# Editing a nanobody against a bacterial S4 domain protein

The target was a bacterial RNA-binding S4 domain-containing protein.

Target sequence: MPTPGRAITLNSPTISLAQALKKAGIATTGGQGKHMVREGLIEVNGAVVILPGATLSPGDRFGPKGEEPWVVQA

Starting nanobody, numbered sequentially along its chain: EVQLVESGGGLVQPGRSLTLSCAASGSTFGIYQDGWYRQAPGKQRELVAAIVDEEIHYADSVKGRFTISRDNAKNSIYLQMNSLRPEDTALYYCARIRFSRSTPVYWGQGTQVTVSS

Folding the sequences together gives this model.
Amino acid sequence: MPTPGRAITLNSPTISLAQALKKAGIATTGGQGKHMVREGLIEVNGAVVILPGATLSPGDRFGPKGEEPWVVQA
Amino acid sequence: EVQLVESGGGLVQPGRSLTLSCAASGSTFGIYQDGWYRQAPGKQRELVAAIVDEEIHYADSVKGRFTISRDNAKNSIYLQMNSLRPEDTALYYCARIRFSRSTPVYWGQGTQVTVSS
């Protein structure tokens, strides 16, 4: 099966988790992304993370818990 | 590299208390999240409680009953579990998530908590 297009491509070396959620279309605003993270709805690399400013780099995986993750790409 | 070892699990009756401990080794430099996660049979692993900087988060199902704490001098994380219920039965893991250039997650092997009449 082809891999779904669950990825975001960065213009910078890193991105914050809240901004990654917005860029992926998971959140419509940065504020919504921050709220989702604070509510424990978001995983990074297999674990729920509550820090909206967590830094993601190419290769990191993130997204709503229980769903196929997005991958950060350079 | 971080290594984590949980202890304190066991079989207890409903309404009783347990304290879980997590001894961490390795660097404490930088920002990291410490947390307790649990996985019941047939369910996905869920966050129970987490602490990062001055922020603490609890799952709704444990608020008012469980308390996470951290002793930085001992590089240790604790979970005080009061008023235990059968639905708290799970394998409990501590985890440390480092926030640097990437976001690696370090897991312990888990300690079993069983709450049964």

All structures and binding outcomes here were computed, and none was measured.

## Round 1

Two binder edits, E to Y at position 55 in CDR2 and S to T at position 102 in CDR3, made the modelled interaction much weaker. E55 had formed a salt bridge with target R38, whereas the neutral ring only grazed target R38 and I50. Position 102 made marginal contact before and after. The lost charge pair was a plausible cause, though the edits were not separated. The starting design remained the baseline.

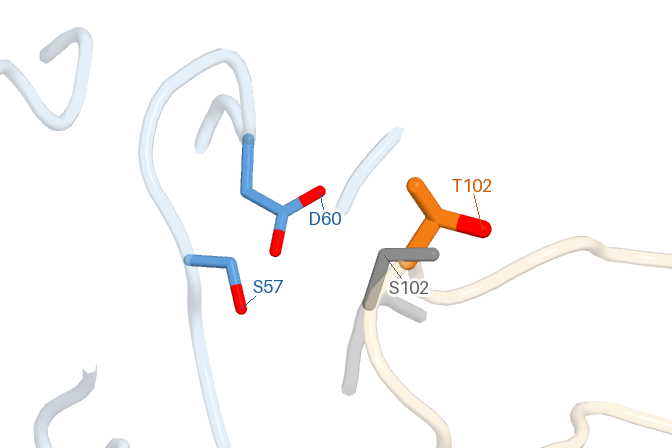
S to T at position 102, with the old side chain gray, the new one orange and target S57 and D60 blue. These views use one predicted model apiece and draw its polar contacts as dashes; only those that persist from model to model count as bonds in the text.

## Round 2

With V to I at position 52 in CDR2 and T to I at position 103 in CDR3, the modelled interaction was essentially unchanged. Either residue at 52 rested against target I50 and L51. I103 kept the contact with target V44 and the backbone hydrogen bond to target N45 but, lacking a hydroxyl, lost the bond to the backbone of target T55. Neither edit was kept.

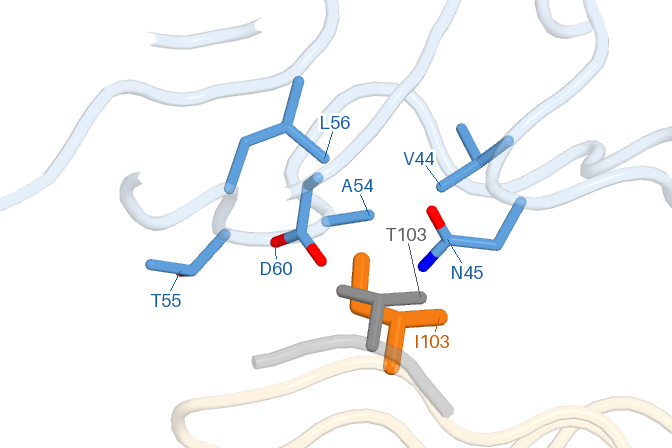
T to I at position 103, with target V44, N45 and T55.

## Round 3

Pairing S to Q at position 102 with V to I at position 105, both in CDR3, weakened the modelled interaction. Q102 merely brushed target P58 and D60, much as S102 had brushed target T55, S57 and D60. I105 lay against target N45 and A47, as V105 had. These similar contacts did not explain the decline, and the baseline stood.

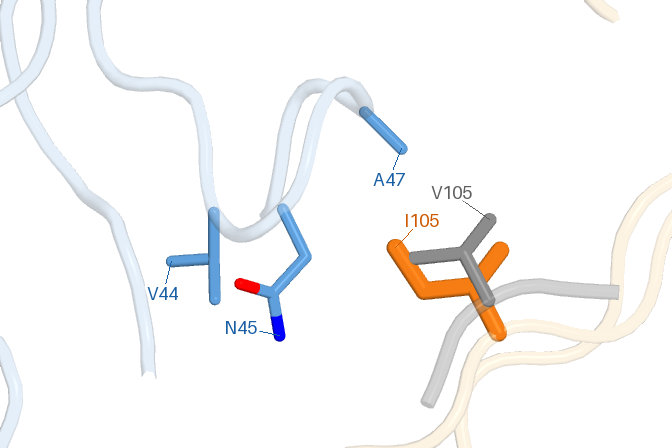
V to I at position 105, with target V44, N45 and A47.

## Round 4

After Q to L at position 33 in CDR1 and V to H at position 105, the modelled interaction became far weaker. Q33 had hydrogen-bonded to the target backbone at V48 and I50, which a leucine side chain cannot do. Histidine put a larger, polar ring where V105 had met target N45 and A47. The variant could not be placed reliably on the target, so either explanation remained conjecture. Both edits were dropped.

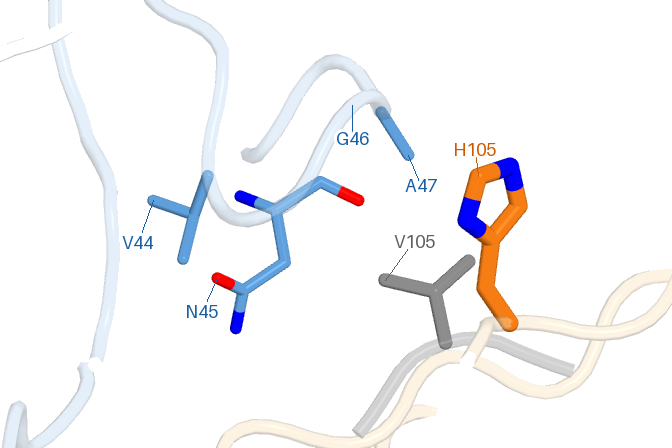
V to H at position 105, with target N45, G46 and A47.

## Round 5

On its own, E to G at position 55 gave a weaker modelled interaction. Removing the side chain removed the salt bridge to target R38 and left only a glancing contact with target I50. This suggested that the negative charge was useful, although glycine could also have loosened the loop. E55 stayed.

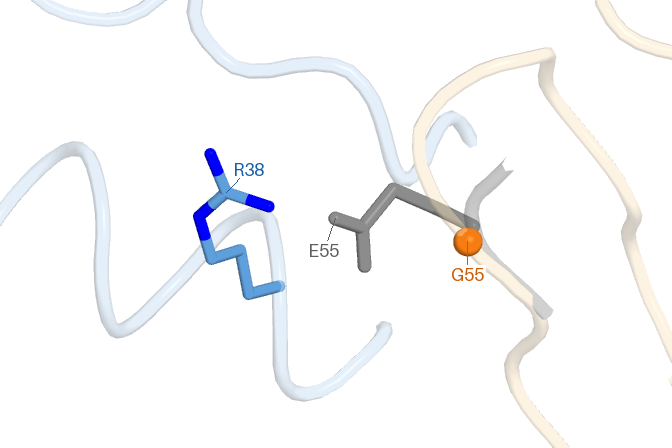
E to G at position 55, with target R38.

## Round 6

The edit D to R at position 53 in CDR2 strengthened the modelled interaction. Neither residue touched the target consistently, so local contacts did not explain why reversing the charge helped. Over in CDR3, S102 gained a hydrogen bond to target D60, possibly reflecting a small shift in how the binder sat. R53 entered the baseline.

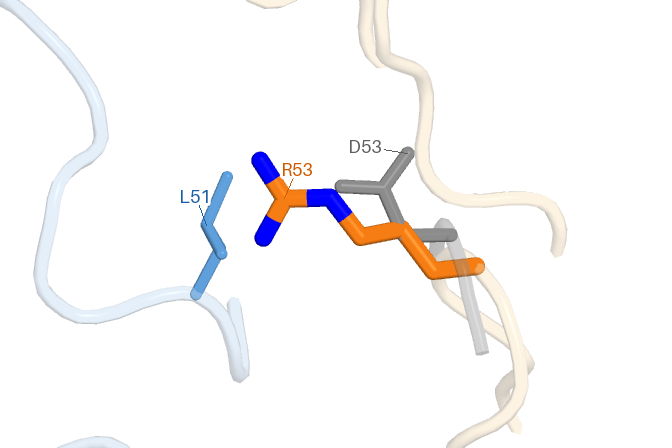
D to R at position 53, with target L51.

## Round 7

With E to F at position 55, the modelled interaction weakened sharply. The ring leaned on target R38, while binder S102 lost its bond to target D60. E55 had no persistent contact in this baseline, so a broken salt bridge could not be the whole explanation. A looser attraction between the acid and target R38 would fit the results for Y, G and F alike. The edit was discarded.

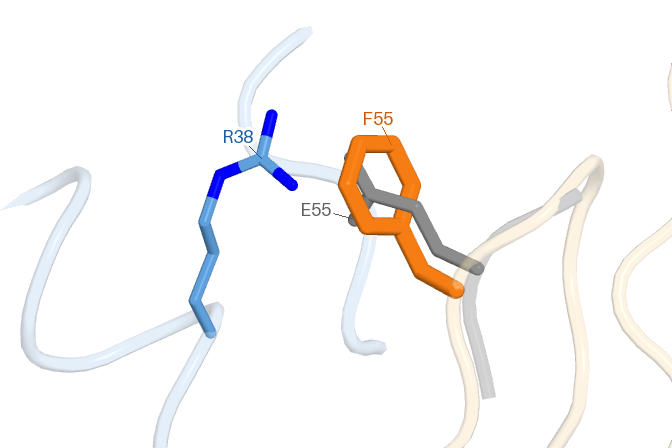
E to F at position 55, with target R38.

## Round 8

Changing T to V at position 103 made the modelled interaction stronger. A methyl replaced the hydroxyl, giving up the bond to the backbone of target T55 but preserving the contact with target V44 and the backbone hydrogen bond to target N45. Binder I97 also gained contact with target A47. The site appeared to prefer a nonpolar group of threonine's size, and V103 was carried forward.

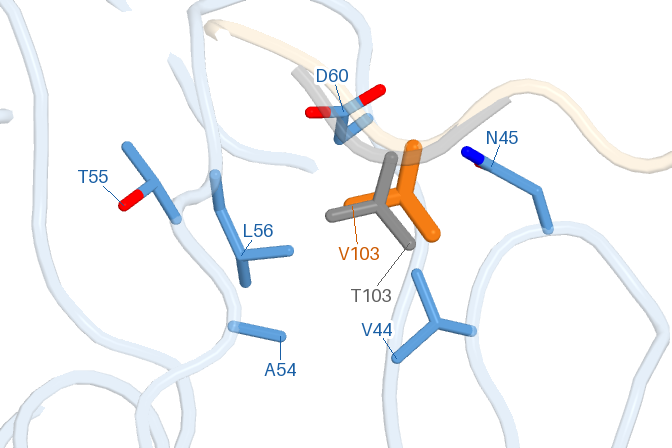
T to V at position 103, with target V44, N45 and T55.

## Round 9

Together, Q to L at position 33 and F to I at position 99 in CDR3 left the modelled interaction much weaker. L33 traded glutamine's hydrogen bonds for nonpolar contact with target I50. I99 lost target V49, kept target L51 and A54, and bonded backbone to backbone with target T55. Binder V103 and V105 gained contacts, but binder V52 lost its packing against target I50, and binder H57 its hold on target R38 and E39. The loss could not be assigned to one edit, and neither was kept.

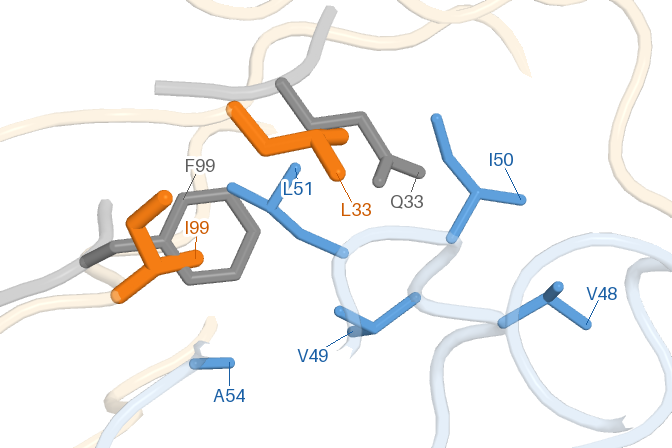
Q to L at position 33 and F to I at position 99, with target V48, V49, I50, L51 and A54.

## Round 10

Combining A to L at position 50 in CDR2 with R to K at position 101 in CDR3 greatly weakened the modelled interaction. K101 preserved the backbone hydrogen bond to target S57, and L50 reached target V48 as well as I50. However, binder Y37 lost its packing against target V48, binder H57 its bond to target R38, and binder I97 its contact with target A47. The bulkier leucine may have wedged the surfaces apart, but it was not tested alone. The baseline held.

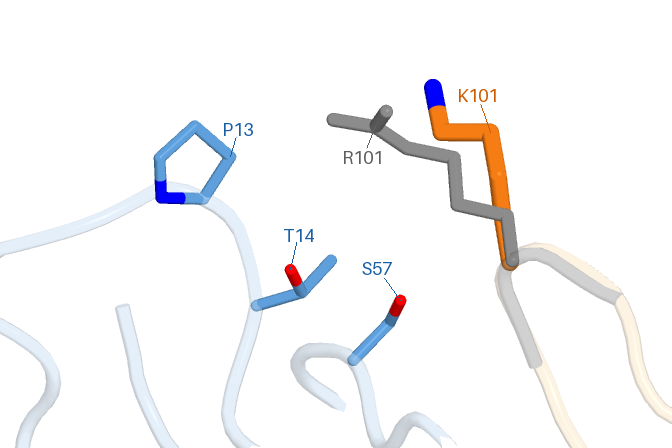
R to K at position 101, with target P13, T14 and S57.

## Round 11

The edits H to K at position 57 in CDR2 and I to V at position 97 in CDR3 produced a stronger modelled interaction. K57 gave up histidine's bond to the backbone of target R38, still lay against target E39 and I50, and added a salt bridge to E39. Lysine's hydrocarbon stem and charged tip plausibly suited this mixed patch.

The shorter V97 kept target V49 but released target A47. Meanwhile, binder Q33 gained contact with target V49, and binder V105 with target N45. Both edits joined the baseline, their separate contributions unknown.

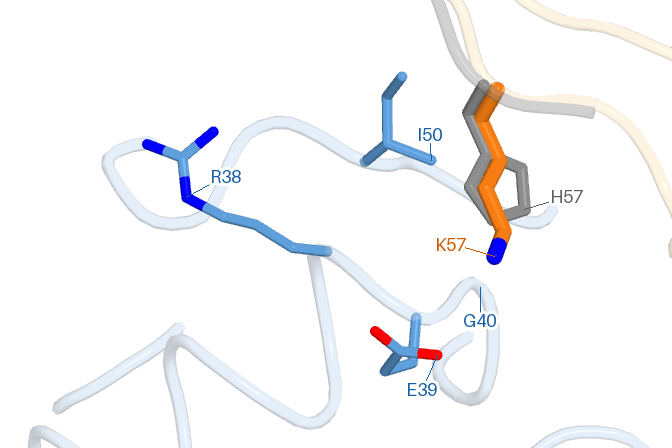
H to K at position 57, with target R38, E39, G40 and I50.

## Round 12

Exchanging R to K at position 53 left the modelled interaction about the same. R53 had skimmed target L51, and K53 found no lasting partner. This fitted a peripheral position where either positive side chain would serve. R53 was retained.

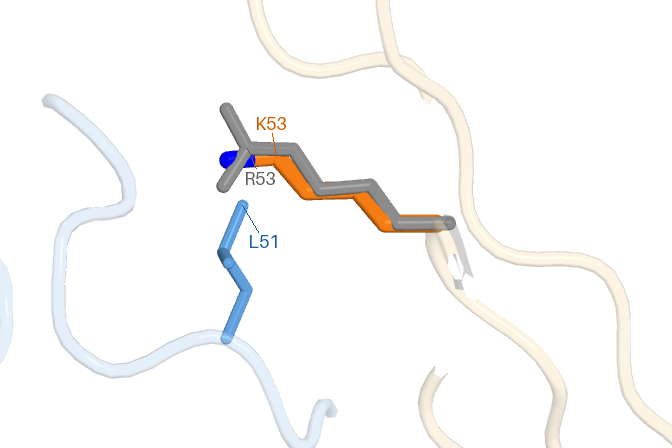
R to K at position 53, with target L51.

## Round 13

After F to V at position 99, the modelled interaction got weaker. The ring had spanned target V49, L51 and A54, while valine reached only the latter two. Binder V97 also lost target V49, and binder S102 lost its bond to target D60. New backbone bonds to target T55 and added packing against target L51 and L56 apparently did not compensate. F99 stayed.

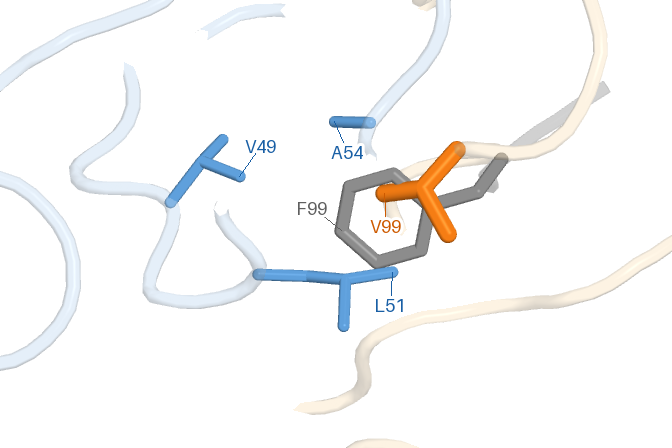
F to V at position 99, with target V49, L51 and A54.

## Round 14

The edit F to L at position 99 also weakened the modelled interaction. Though longer than valine, leucine likewise kept target L51 and A54 and bonded through its backbone to target T55 while missing target V49. Binder Q33 and V97 lost that valine too, and the bond from binder S102 to target D60 disappeared. Hydrophobicity alone seemed insufficient, and the edit was dropped.

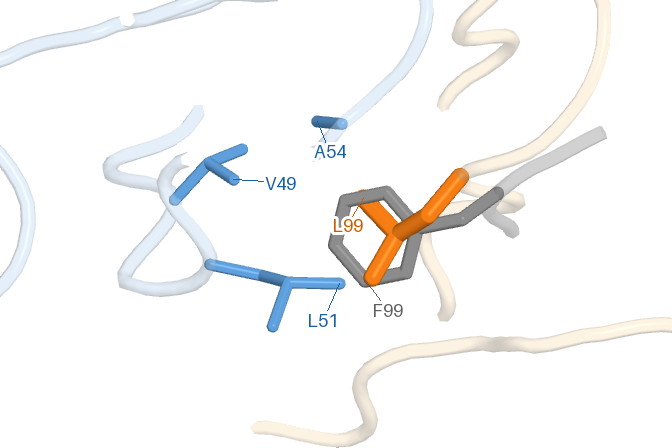
F to L at position 99, with target V49, L51 and A54.

## Round 15

Tried alone, F to I at position 99 made the modelled interaction far weaker. Its contacts matched those of valine and leucine, again omitting target V49. Binder V52 gained target L51, but binder R101 lost its backbone bond to target S57, which may have deepened the decline. All three replacements suggested that this patch needed the broad aromatic ring, which remained in the baseline.

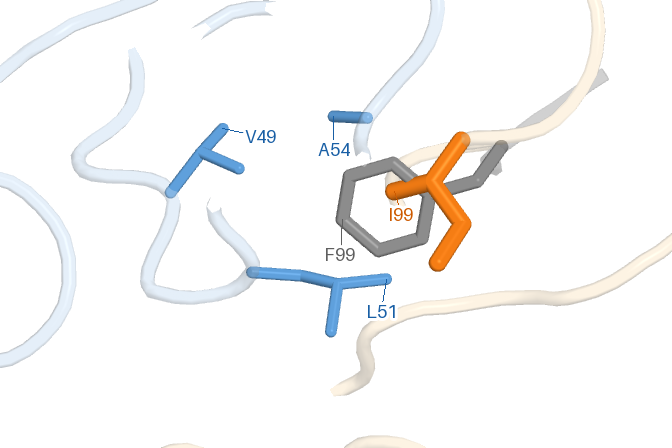
F to I at position 99, with target V49, L51 and A54.

## Round 16

With R to H at position 101, the modelled interaction held roughly steady. Both residues bonded to target S57 through the binder's backbone, as lysine had in round 10, which probably explained why the side chain mattered little. The baseline kept R101.

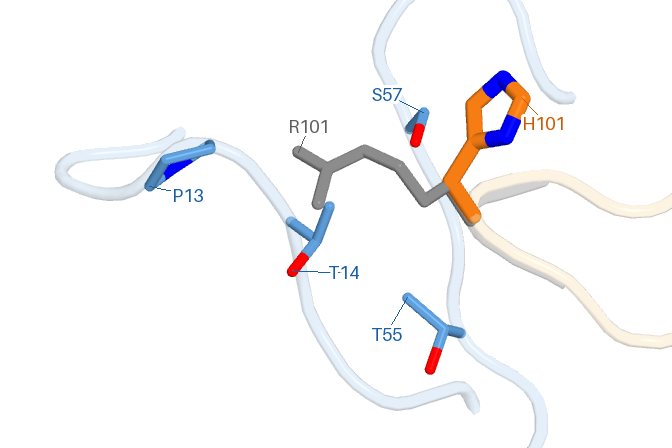
R to H at position 101, with target P13, T14, T55 and S57.

## Round 17

Changing V to L at position 103 gave a much weaker modelled interaction. Leucine kept the contacts with target V44 and N45 and added target A54 and L56, yet neighbouring binder S102 lost its bond to target D60. The longer side chain may have displaced the loop. Isoleucine had been tolerated in the paired edit of round 2, so branching next to the backbone, shared by T, V and I, perhaps mattered as well as size. V103 stayed.

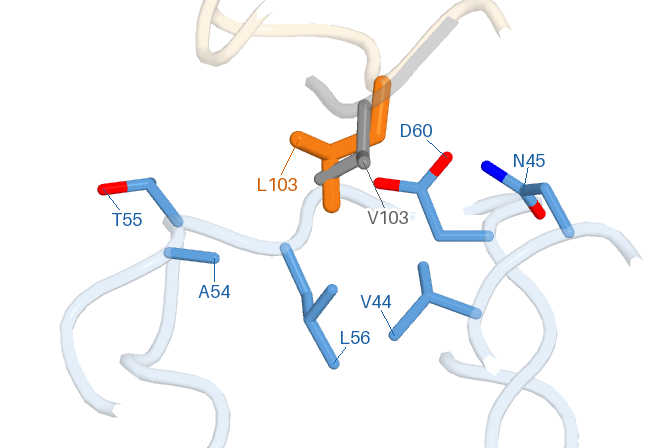
V to L at position 103, with target V44, A54, L56 and D60.

## Round 18

Making I to E at position 31 in CDR1 alongside S to A at position 102 weakened the modelled interaction. Position 31 only grazed target L51 in either form, while alanine lacked the hydroxyl that had bonded to target D60. Binder R53 gained contact with target L51, and binder V103 with target D60. The lost bond was a plausible cause, but the new charge could also have contributed. Neither edit was kept.

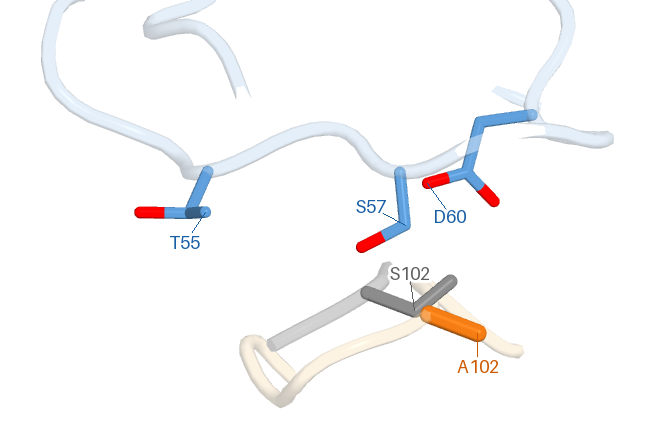
S to A at position 102, with target T55, S57 and D60.

## What the predictions favored

The best design came from round 11, with a modelled interaction far stronger than at the start and a confidently predicted interface. It carried D to R at position 53, H to K at position 57, I to V at position 97 and T to V at position 103.

Final sequence: EVQLVESGGGLVQPGRSLTLSCAASGSTFGIYQDGWYRQAPGKQRELVAAIVREEIKYADSVKGRFTISRDNAKNSIYLQMNSLRPEDTALYYCARVRFSRSVPVYWGQGTQVTVSS

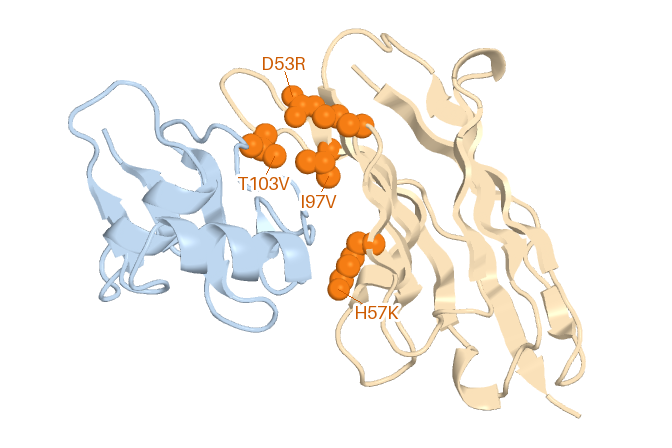
The final complex, with the target pale blue, the binder pale orange and side chains that differ from the start as orange spheres.

The predictions favored a largely nonpolar binder surface over target A47 to L51. Framework Y37, L47 and W107 supplied it together with loop residues A50, V52, V97, F99 and V105, while binder Q33 and Y37 hydrogen-bonded to the target backbone. The framework residues were never edited, so their role was inferred from contacts alone.

The clearest binder preferences were an aromatic ring at 99 and a compact, nonpolar valine at 103. Around this core, the predictions favored an acid at 55 near target R38 and a positive residue at 53. Less directly, they supported lysine at 57 facing target E39 and serine at 102 facing target D60. Position 101 contributed through its backbone and accepted histidine.

The predictions argued against aliphatic residues at 99, leucine at 103 and removing the acid at 55. Leucine at 33 or 50 and larger residues at 105 also looked unfavorable, though only in paired edits. Added contact at one position did not ensure stronger predicted binding when other contacts were lost.